Student: The target is ribosome maturation factor RimM from a Saprospirales bacterium: MLKDFVEIGKLGKPFGISGKLKFSCEDEILQVLKKNKVFFLKRGAHYIPYFVQYIEETHDTLIKIEGFDNPQDAKSCSGNTLYLPIKDLPEIKEKPGLYFSVLKGFSMHDQDNQLIGKIIDVVSMPQQELASVALSDGNEILIPLHESLIVSIDPDQMIVQLEIAEGLIDI

The starting minibinder is: GPPQKVEYWVARVERDSDGNLKRVKLKILVKLDPDKDEFVIVDVDYDVETGEITRIDSGGVEVDRDLIERVVRIFR

This is the structural model for those sequences.
């Protein structure tokens, strides 16, 4: 019923000798991390908190985790996916780009509120996030997810409504 | 040919009964003039088994064939 945590980024490679890691995320996420100084890693069914000592924004964005004091500590978490509680993030209606992966399982409707299909996956390509939408005939259609195309998102009904140029959706 | 500004594209993927990729239908929204709201939709039908474009309705717009191959790789 409630997805309490949202994937927000990924830890990169260790940097230097003091336990820092490379890190990238959306600017809004970076501000949340700076303010709250905590993120989560998933271990099985559990979300384990890790505390931010500081973040450096020079040529690279680097994160220093409390208790990580050498490269081996950093390497132990390299490549892991970061999560934040949904309650600590901007609301989905305000910043839908932060939530594209959460849209899996939503029904997609066009601007006239006609059902296109169900989102079965969210796929990243260079310059374009895509919803893979299952059609009633068993085929898939890839439809772009971009904030400029989103008319509305209703998390309670699990519906996302997009404005798509006429003629692009031949169902 | 002259470069065209692709706004976005939609791809329909068709599979056979075994789940193998059979066909990709790509619709590309292209802006013809940066100063006007003039658009064309380019239709491309691609047969995955033969590796051939079986239909293209471009309205005179050149299509980047690398896009078709990237879409196919996503779903293979």
């Amino acid at each position: 019923m409630l997805k309490d945590f949202v994937e927000i980024g990924k830890l990169g490679k260790p940097f230097g000798i003091s336990g820092k890691l490379k890190f990238s995320c959306e600017d809004e996420i970076l501000q949340v991390l700076k303010k709250n100084k905590v993120f989560f890693l998933k271990r099985g069914a559990h979300y384990i908190p890790y505390f931010v000592q500081y973040i450096e924004e020079t040529h690279d964005t680097l994160i220093k985790i409390e208790g990580f004091d050498n490269p081996q500590d950093a390497k132990s978490c390299s490549g892991n996916t970061l999560y934040l509680p949904i309650k600590d993030l901007p609301e989905i209606k305000e910043k839908p780009g932060l939530y594209f992966s959460v849209l899996k399982g939503f029904s997609m409707h066009d601007q006239d509120n006609q059902l296109i299909g169900k989102i079965i996956d969210v796929v990243s390509m260079p310059q374009q996030e895509l919803a893979s939408v299952a059609l009633s005939d068993g085929n898939e259609i890839l439809i772009p997810l971009h904030e400029s195309l989103i008319v509305s998102i209703d998390p309670d009904q699990m519906i996302v409504q997009l404005e798509i140029a006429e003629g692009l959706i031949d169902i | 040919g002259p470069p065209q500004k692709v706004e976005y594209w939609v791809a329909r993927v068709e599979r056979d009964s075994d789940g193998n990729l059979k066909r990709v239908k790509l619709k590309i929204l292209v802006k013809l003039d940066p100063d006007k709201d003039e658009f064309v939709i380019v239709d491309v039908d691609y047969d995955v088994e033969t590796g051939e474009i079986t239909r293209i309705d471009s309205g005179g717009v050149e299509v980047d064939r690398d896009l078709i191959e990237r879409v196919v790789r996503i779903f293979r």

Tutor: All the structures and binding outcomes we discuss are computed, not measured.

Student: What does the binder mutation I74L do?

Tutor: Ile74, in the binder's helix, rests against target Met125. The mutant is a poorer predicted binder than its parent, the best design so far, and cannot be placed reliably on the target. Leucine is similarly hydrophobic, so side-chain shape may matter here.

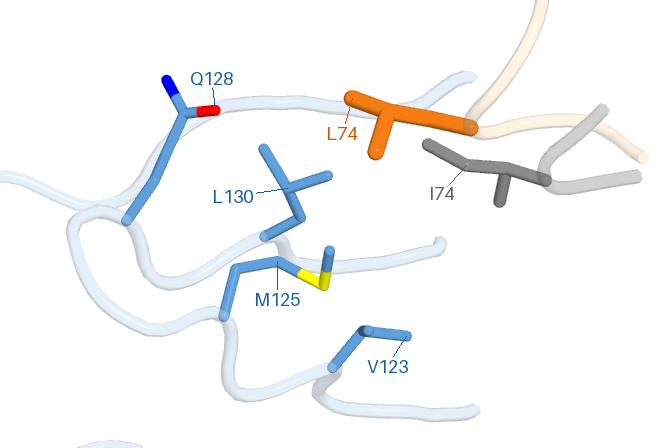
I74L, with the old side chain gray, the new one orange, and target Val123, Met125, Gln128 and Leu130 blue. Each close-up shows one of several predicted models, with close polar atoms joined by dashes; the text goes by what most predictions agree on, which may be fewer bonds.

Student: And I28V?

Tutor: Ile28, on the binder's second strand, only grazes target Leu168. The predicted effect is negative, with no dependable binding arrangement. So marginal a contact does not explain the loss.

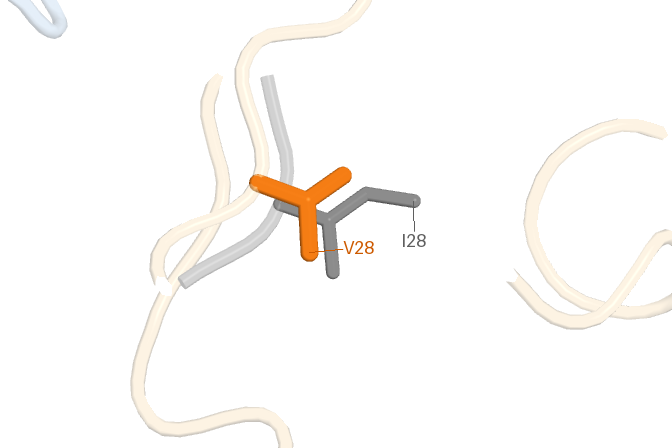
I28V, with no target residue near enough to draw.

Student: What about A11T?

Tutor: Ala11, on the binder's first strand, hydrogen-bonds backbone to backbone with target Leu142. Threonine is predicted to weaken binding, and the binder's placement becomes uncertain. Its branched side chain may crowd the paired strands.

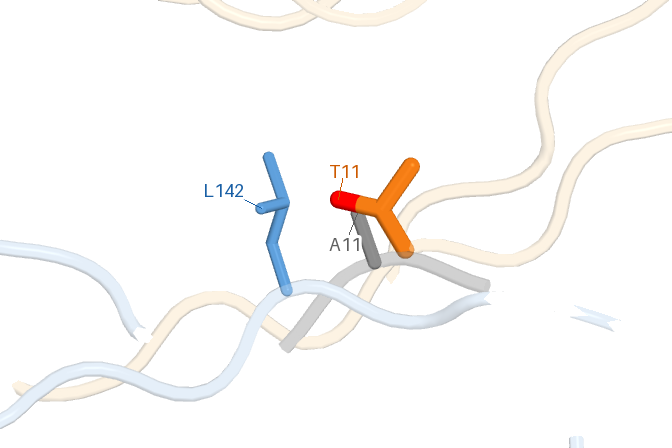
A11T beside target Leu142.

Student: How does E14Y fare?

Tutor: Binder Glu14 lies against target Asn139. The mutation is predicted to be neutral, so the parent stays. Tyrosine only brushes Asn139, while binder Val13 gains contact with target Leu142, perhaps an even trade.

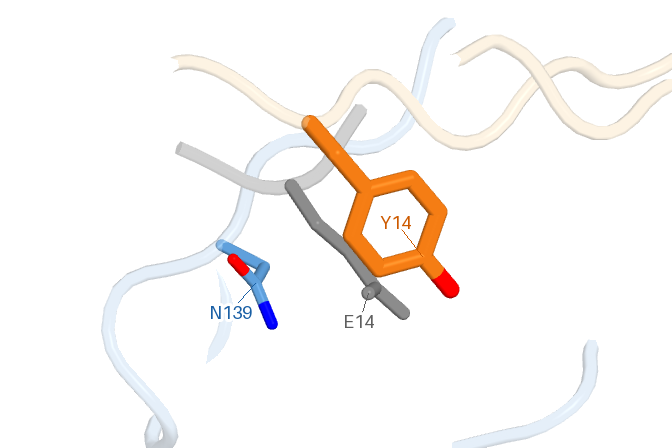
E14Y beside target Asn139.

Student: What happens with A11E+R12K?

Tutor: Binder Ala11 pairs with target Leu142. Binder Arg12 touches the target's Leu135, forms a salt bridge with its Asp137 and hydrogen-bonds to its Asp170 backbone. Predicted binding is about unchanged, and the pair is not kept. The binder sits differently, with neither new residue in steady contact, so this says little about their fit in the original arrangement.

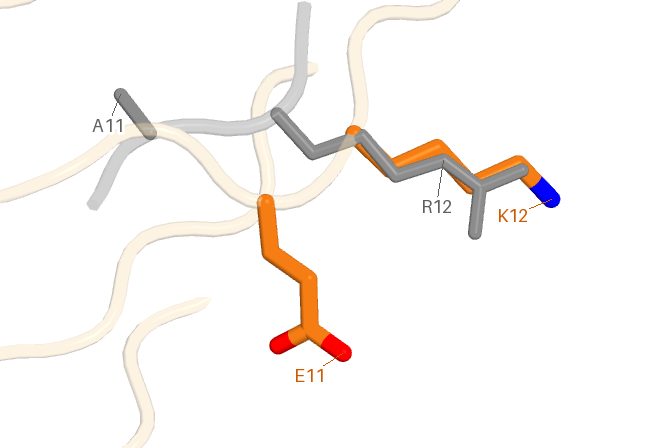
A11E+R12K, with the old binder overlaid on the new pose and no target residue near enough to draw.

Student: And R12K alone?

Tutor: This step replaces the same arginine, which reaches target Leu135, Asp137 and Asp170. It is disfavored by the calculation, and no convincing complex emerges. Lysine keeps the charge, suggesting that arginine's reach or broader hydrogen bonding matters in the parent's arrangement.

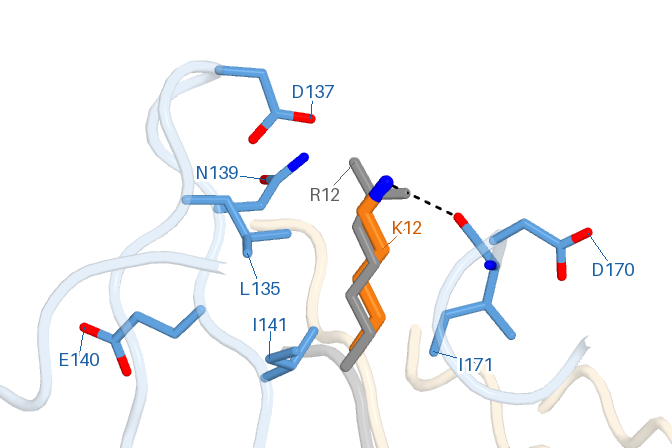
R12K among target residues including Leu135, Asp137 and Asp170.

Student: What does Y8F do?

Tutor: Binder Tyr8, on the first strand, nestles against target Pro144, Leu149 and Leu168 and hydrogen-bonds to the target's Ala165 backbone. The mutation is predicted to be deleterious, leaving the binding mode unresolved. Phenylalanine lacks only the hydroxyl, so the lost hydrogen bond is a likely cause.

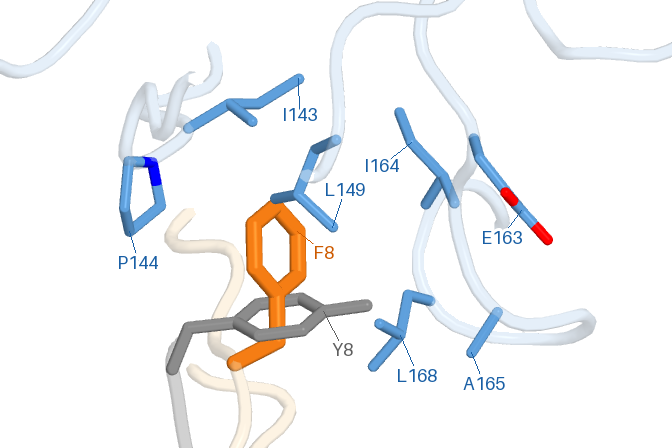
Y8F with target residues including Pro144, Leu149, Ala165 and Leu168.

Student: And Y8F+E14D?

Tutor: Besides altering that tyrosine, this shortens binder Glu14, which touches target Asn139. The result is a poorer predicted binder with no reliable placement. Aspartate does not rescue Y8F, though its own effect is unknown.

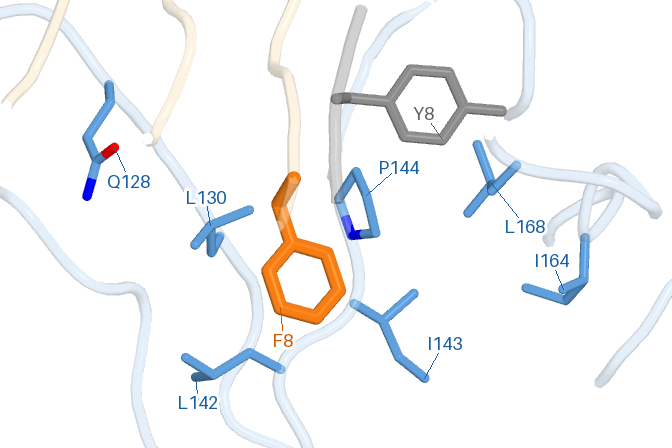
Y8F in the double mutant, with target residues including Leu142, Pro144 and Leu168.

Student: What about V24L?

Tutor: Val24, on the binder's second strand, has no lasting contact with the target. The predicted effect is positive, and V24L enters the parent. Leucine makes no steady contact either, but binder Val13 now meets target Leu142, and binder Phe75 meets target Val123. The larger side chain may act indirectly, by adjusting the binder's own packing.

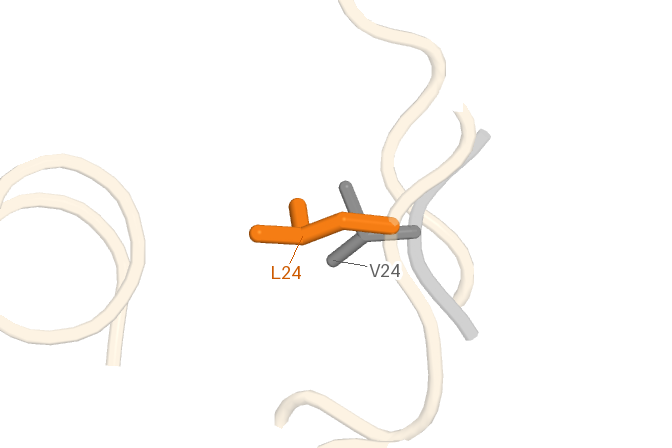
V24L, with no target residue within drawing distance.

Student: How does W9V compare with that parent?

Tutor: Binder Trp9 lies across target Met125, Gln128 and Leu130, with a backbone hydrogen bond to Gln128. Valine is predicted to weaken binding greatly, and no trustworthy complex results. It is probably too small to cover the surface that the indole ring spans.

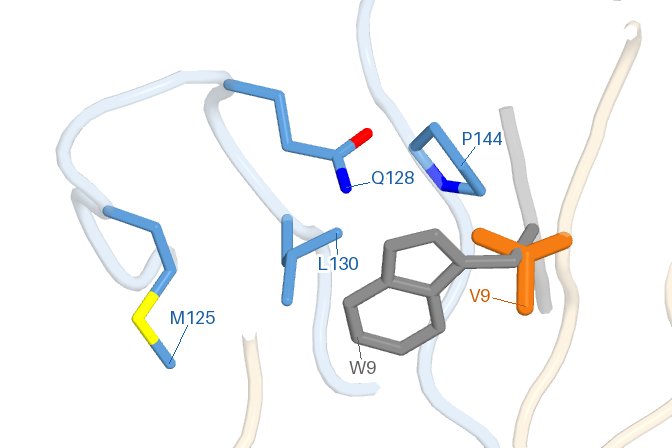
W9V with target Met125, Gln128, Leu130 and Pro144.

Student: And A11M?

Tutor: In this parent, binder Ala11 both touches target Leu142 and pairs with its backbone. Methionine is strongly disfavored by the calculation, which finds no clear placement. As with threonine, there may be too little room.

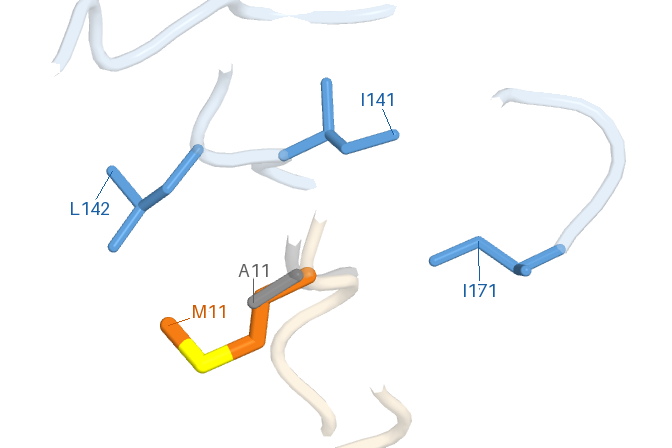
A11M with target Ile141, Leu142 and Ile171.

Student: What does D16N do?

Tutor: Asp16 sits in a binder loop without steady target contact. The mutant is a far better predicted binder and becomes the parent. Asn16 also lacks steady contact, but the interface shifts. Binder Tyr8 gains target Ile143 and moves its hydrogen bond from the target's Ala165 backbone to that of Pro144. Binder Trp9 trades target Met125 for Pro144, and binder Ala11 loses its packing against target Leu142. Removing a negative charge near an acidic target surface might help, but the contacts do not establish the cause.

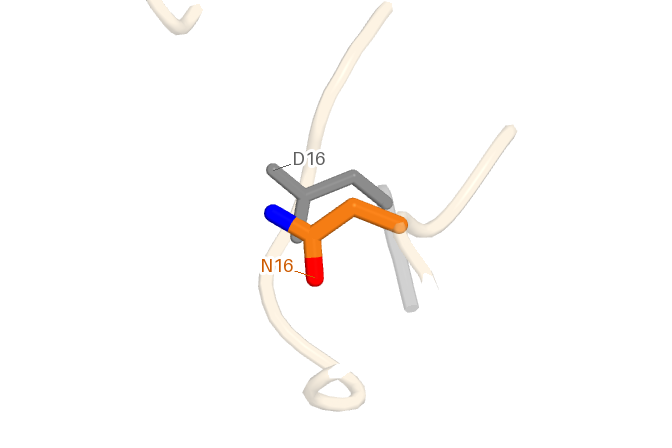
D16N, with the old binder overlaid on the new pose and no target residue near enough to draw.

Student: What about A11I?

Tutor: Binder Ala11 still pairs with the backbone of target Leu142. The predicted effect is strongly negative, with no well-defined complex. Threonine, methionine and isoleucine all suggest that this pairing needs a small residue; glutamate is tolerated only alongside R12K, in a different arrangement.

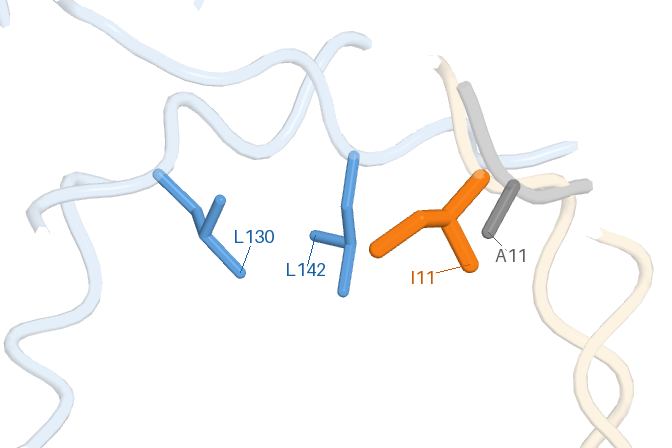
A11I with target Leu130 and Leu142.

Student: How does R15L+L29P fare?

Tutor: Binder Arg15 forms a salt bridge with target Glu140, and binder Leu29 touches target Leu168. The pair is predicted to be highly deleterious. Leu15 hardly reaches Glu140, while Pro29 retains the Leu168 contact. Binder Tyr8 shifts from target Ile143 and Pro144 to Ile164 and Ala165, and binder Trp9 gains target Leu142. The lost salt bridge, proline's disturbance of the second strand, or both could be responsible.

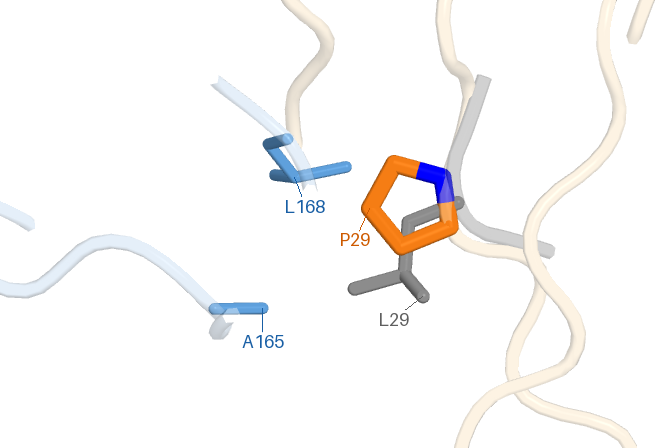
L29P with target Ala165 and Leu168.

Student: And W9T+I74T?

Tutor: Binder Trp9 covers target Leu130 and Pro144, while binder Ile74 meets target Met125. This step yields a much poorer predicted binder. Thr9 merely skims target Leu142 and Pro144; Thr74 touches target Gln127 and hydrogen-bonds with its neighbor Gln128. These polar contacts apparently cannot replace the hydrophobic packing, though the two effects are not separated.

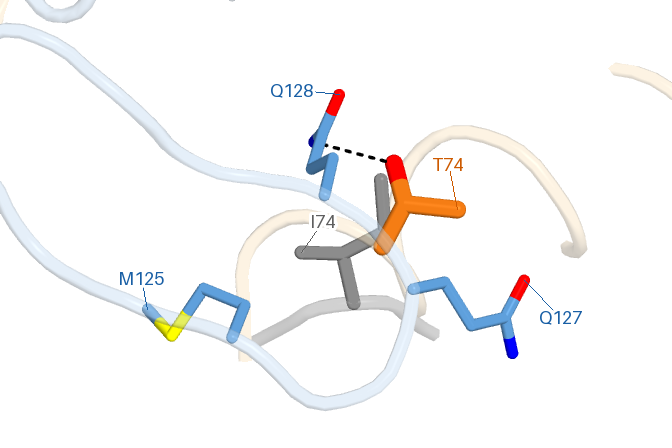
I74T with target Met125, Gln127 and Gln128.

Student: What about W9T+V13L?

Tutor: Along with that tryptophan, this replaces binder Val13, which pairs with the target's Glu140 backbone and rests against its Glu140 and Leu142. Binding is predicted to weaken sharply. Leu13 preserves valine's contacts, whereas Thr9 again scarcely reaches the target. Binder Tyr8 loses target Ile143 and bonds to target Ala165 again, and binder Val10 loses target Leu168. Given W9V, the missing ring is the likelier cause, although V13L is untested alone.

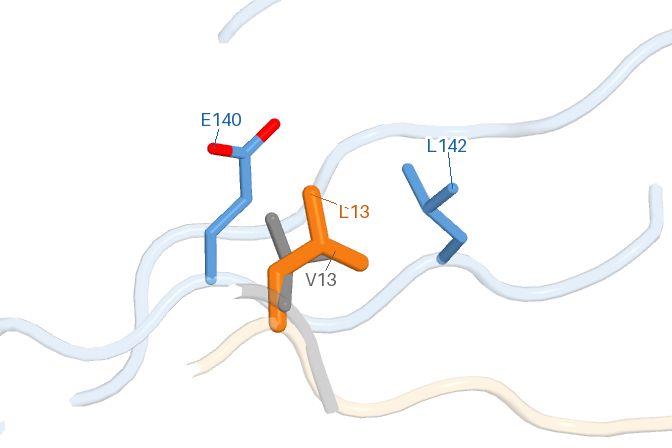
V13L with target Glu140 and Leu142.

Student: What happens with Y8Q+K27N?

Tutor: Binder Tyr8 contacts target Ile143, Pro144, Leu149 and Leu168, hydrogen-bonding to the Pro144 backbone. Binder Lys27 lies against target Leu168 and Ile171. The pair is predicted to be beneficial and is kept. Gln8 hydrogen-bonds to the backbone of target Glu163 and Ala165, Asn27 to that of target Leu168, and both touch Leu168. Amides suit exposed backbone groups, which may outweigh the lost ring packing, but neither mutation can be credited alone.

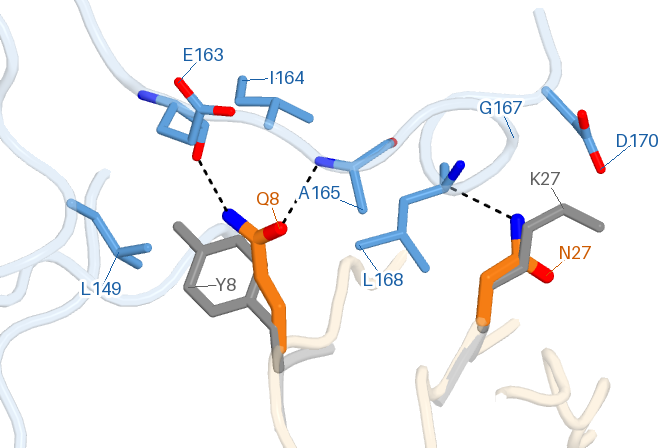
Y8Q+K27N with target residues including Glu163, Ala165 and Leu168.

Student: Which design is best overall?

Tutor: The one carrying Y8Q+D16N+V24L+K27N, a far better predicted binder than the start, with a confidently modelled interface: GPPQKVEQWVARVERNSDGNLKRLKLNILVKLDPDKDEFVIVDVDYDVETGEITRIDSGGVEVDRDLIERVVRIFR

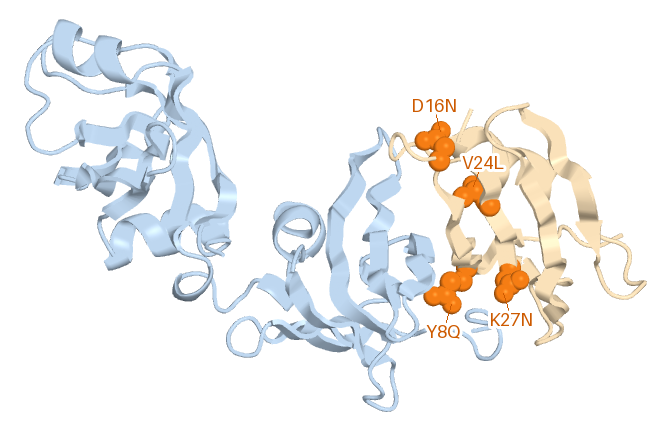
The final complex, with the target pale blue, the binder pale orange and the mutated side chains as orange spheres.

Student: So what does this target want from a binder?

Tutor: The predictions favor a strand that pairs with the target backbone at Glu140 and Leu142, through binder Val13 and a small Ala11. Hydrophobic side chains surround it: binder Trp9 covers target Leu130 and Pro144, binder Val10 meets target Ile141, Ile143, Leu168 and Ile169, and binder Leu29 and Ile41 also reach Leu168. From the binder's helix, Ile74 meets target Met125, and Phe75 meets target Leu130 and Leu142.

They also favor hydrogen bonds from binder Gln8, Arg12 and Asn27 to the backbone of the target's loop from Glu163 to Asp170, and they retain binder Arg15 opposite target Glu140. Binder Asn16 and Leu24 help without steady target contact. The changes to avoid, by these calculations, are added bulk at binder position 11, a small residue at 9, phenylalanine at 8, and even the conservative-looking single mutations R12K, I28V and I74L.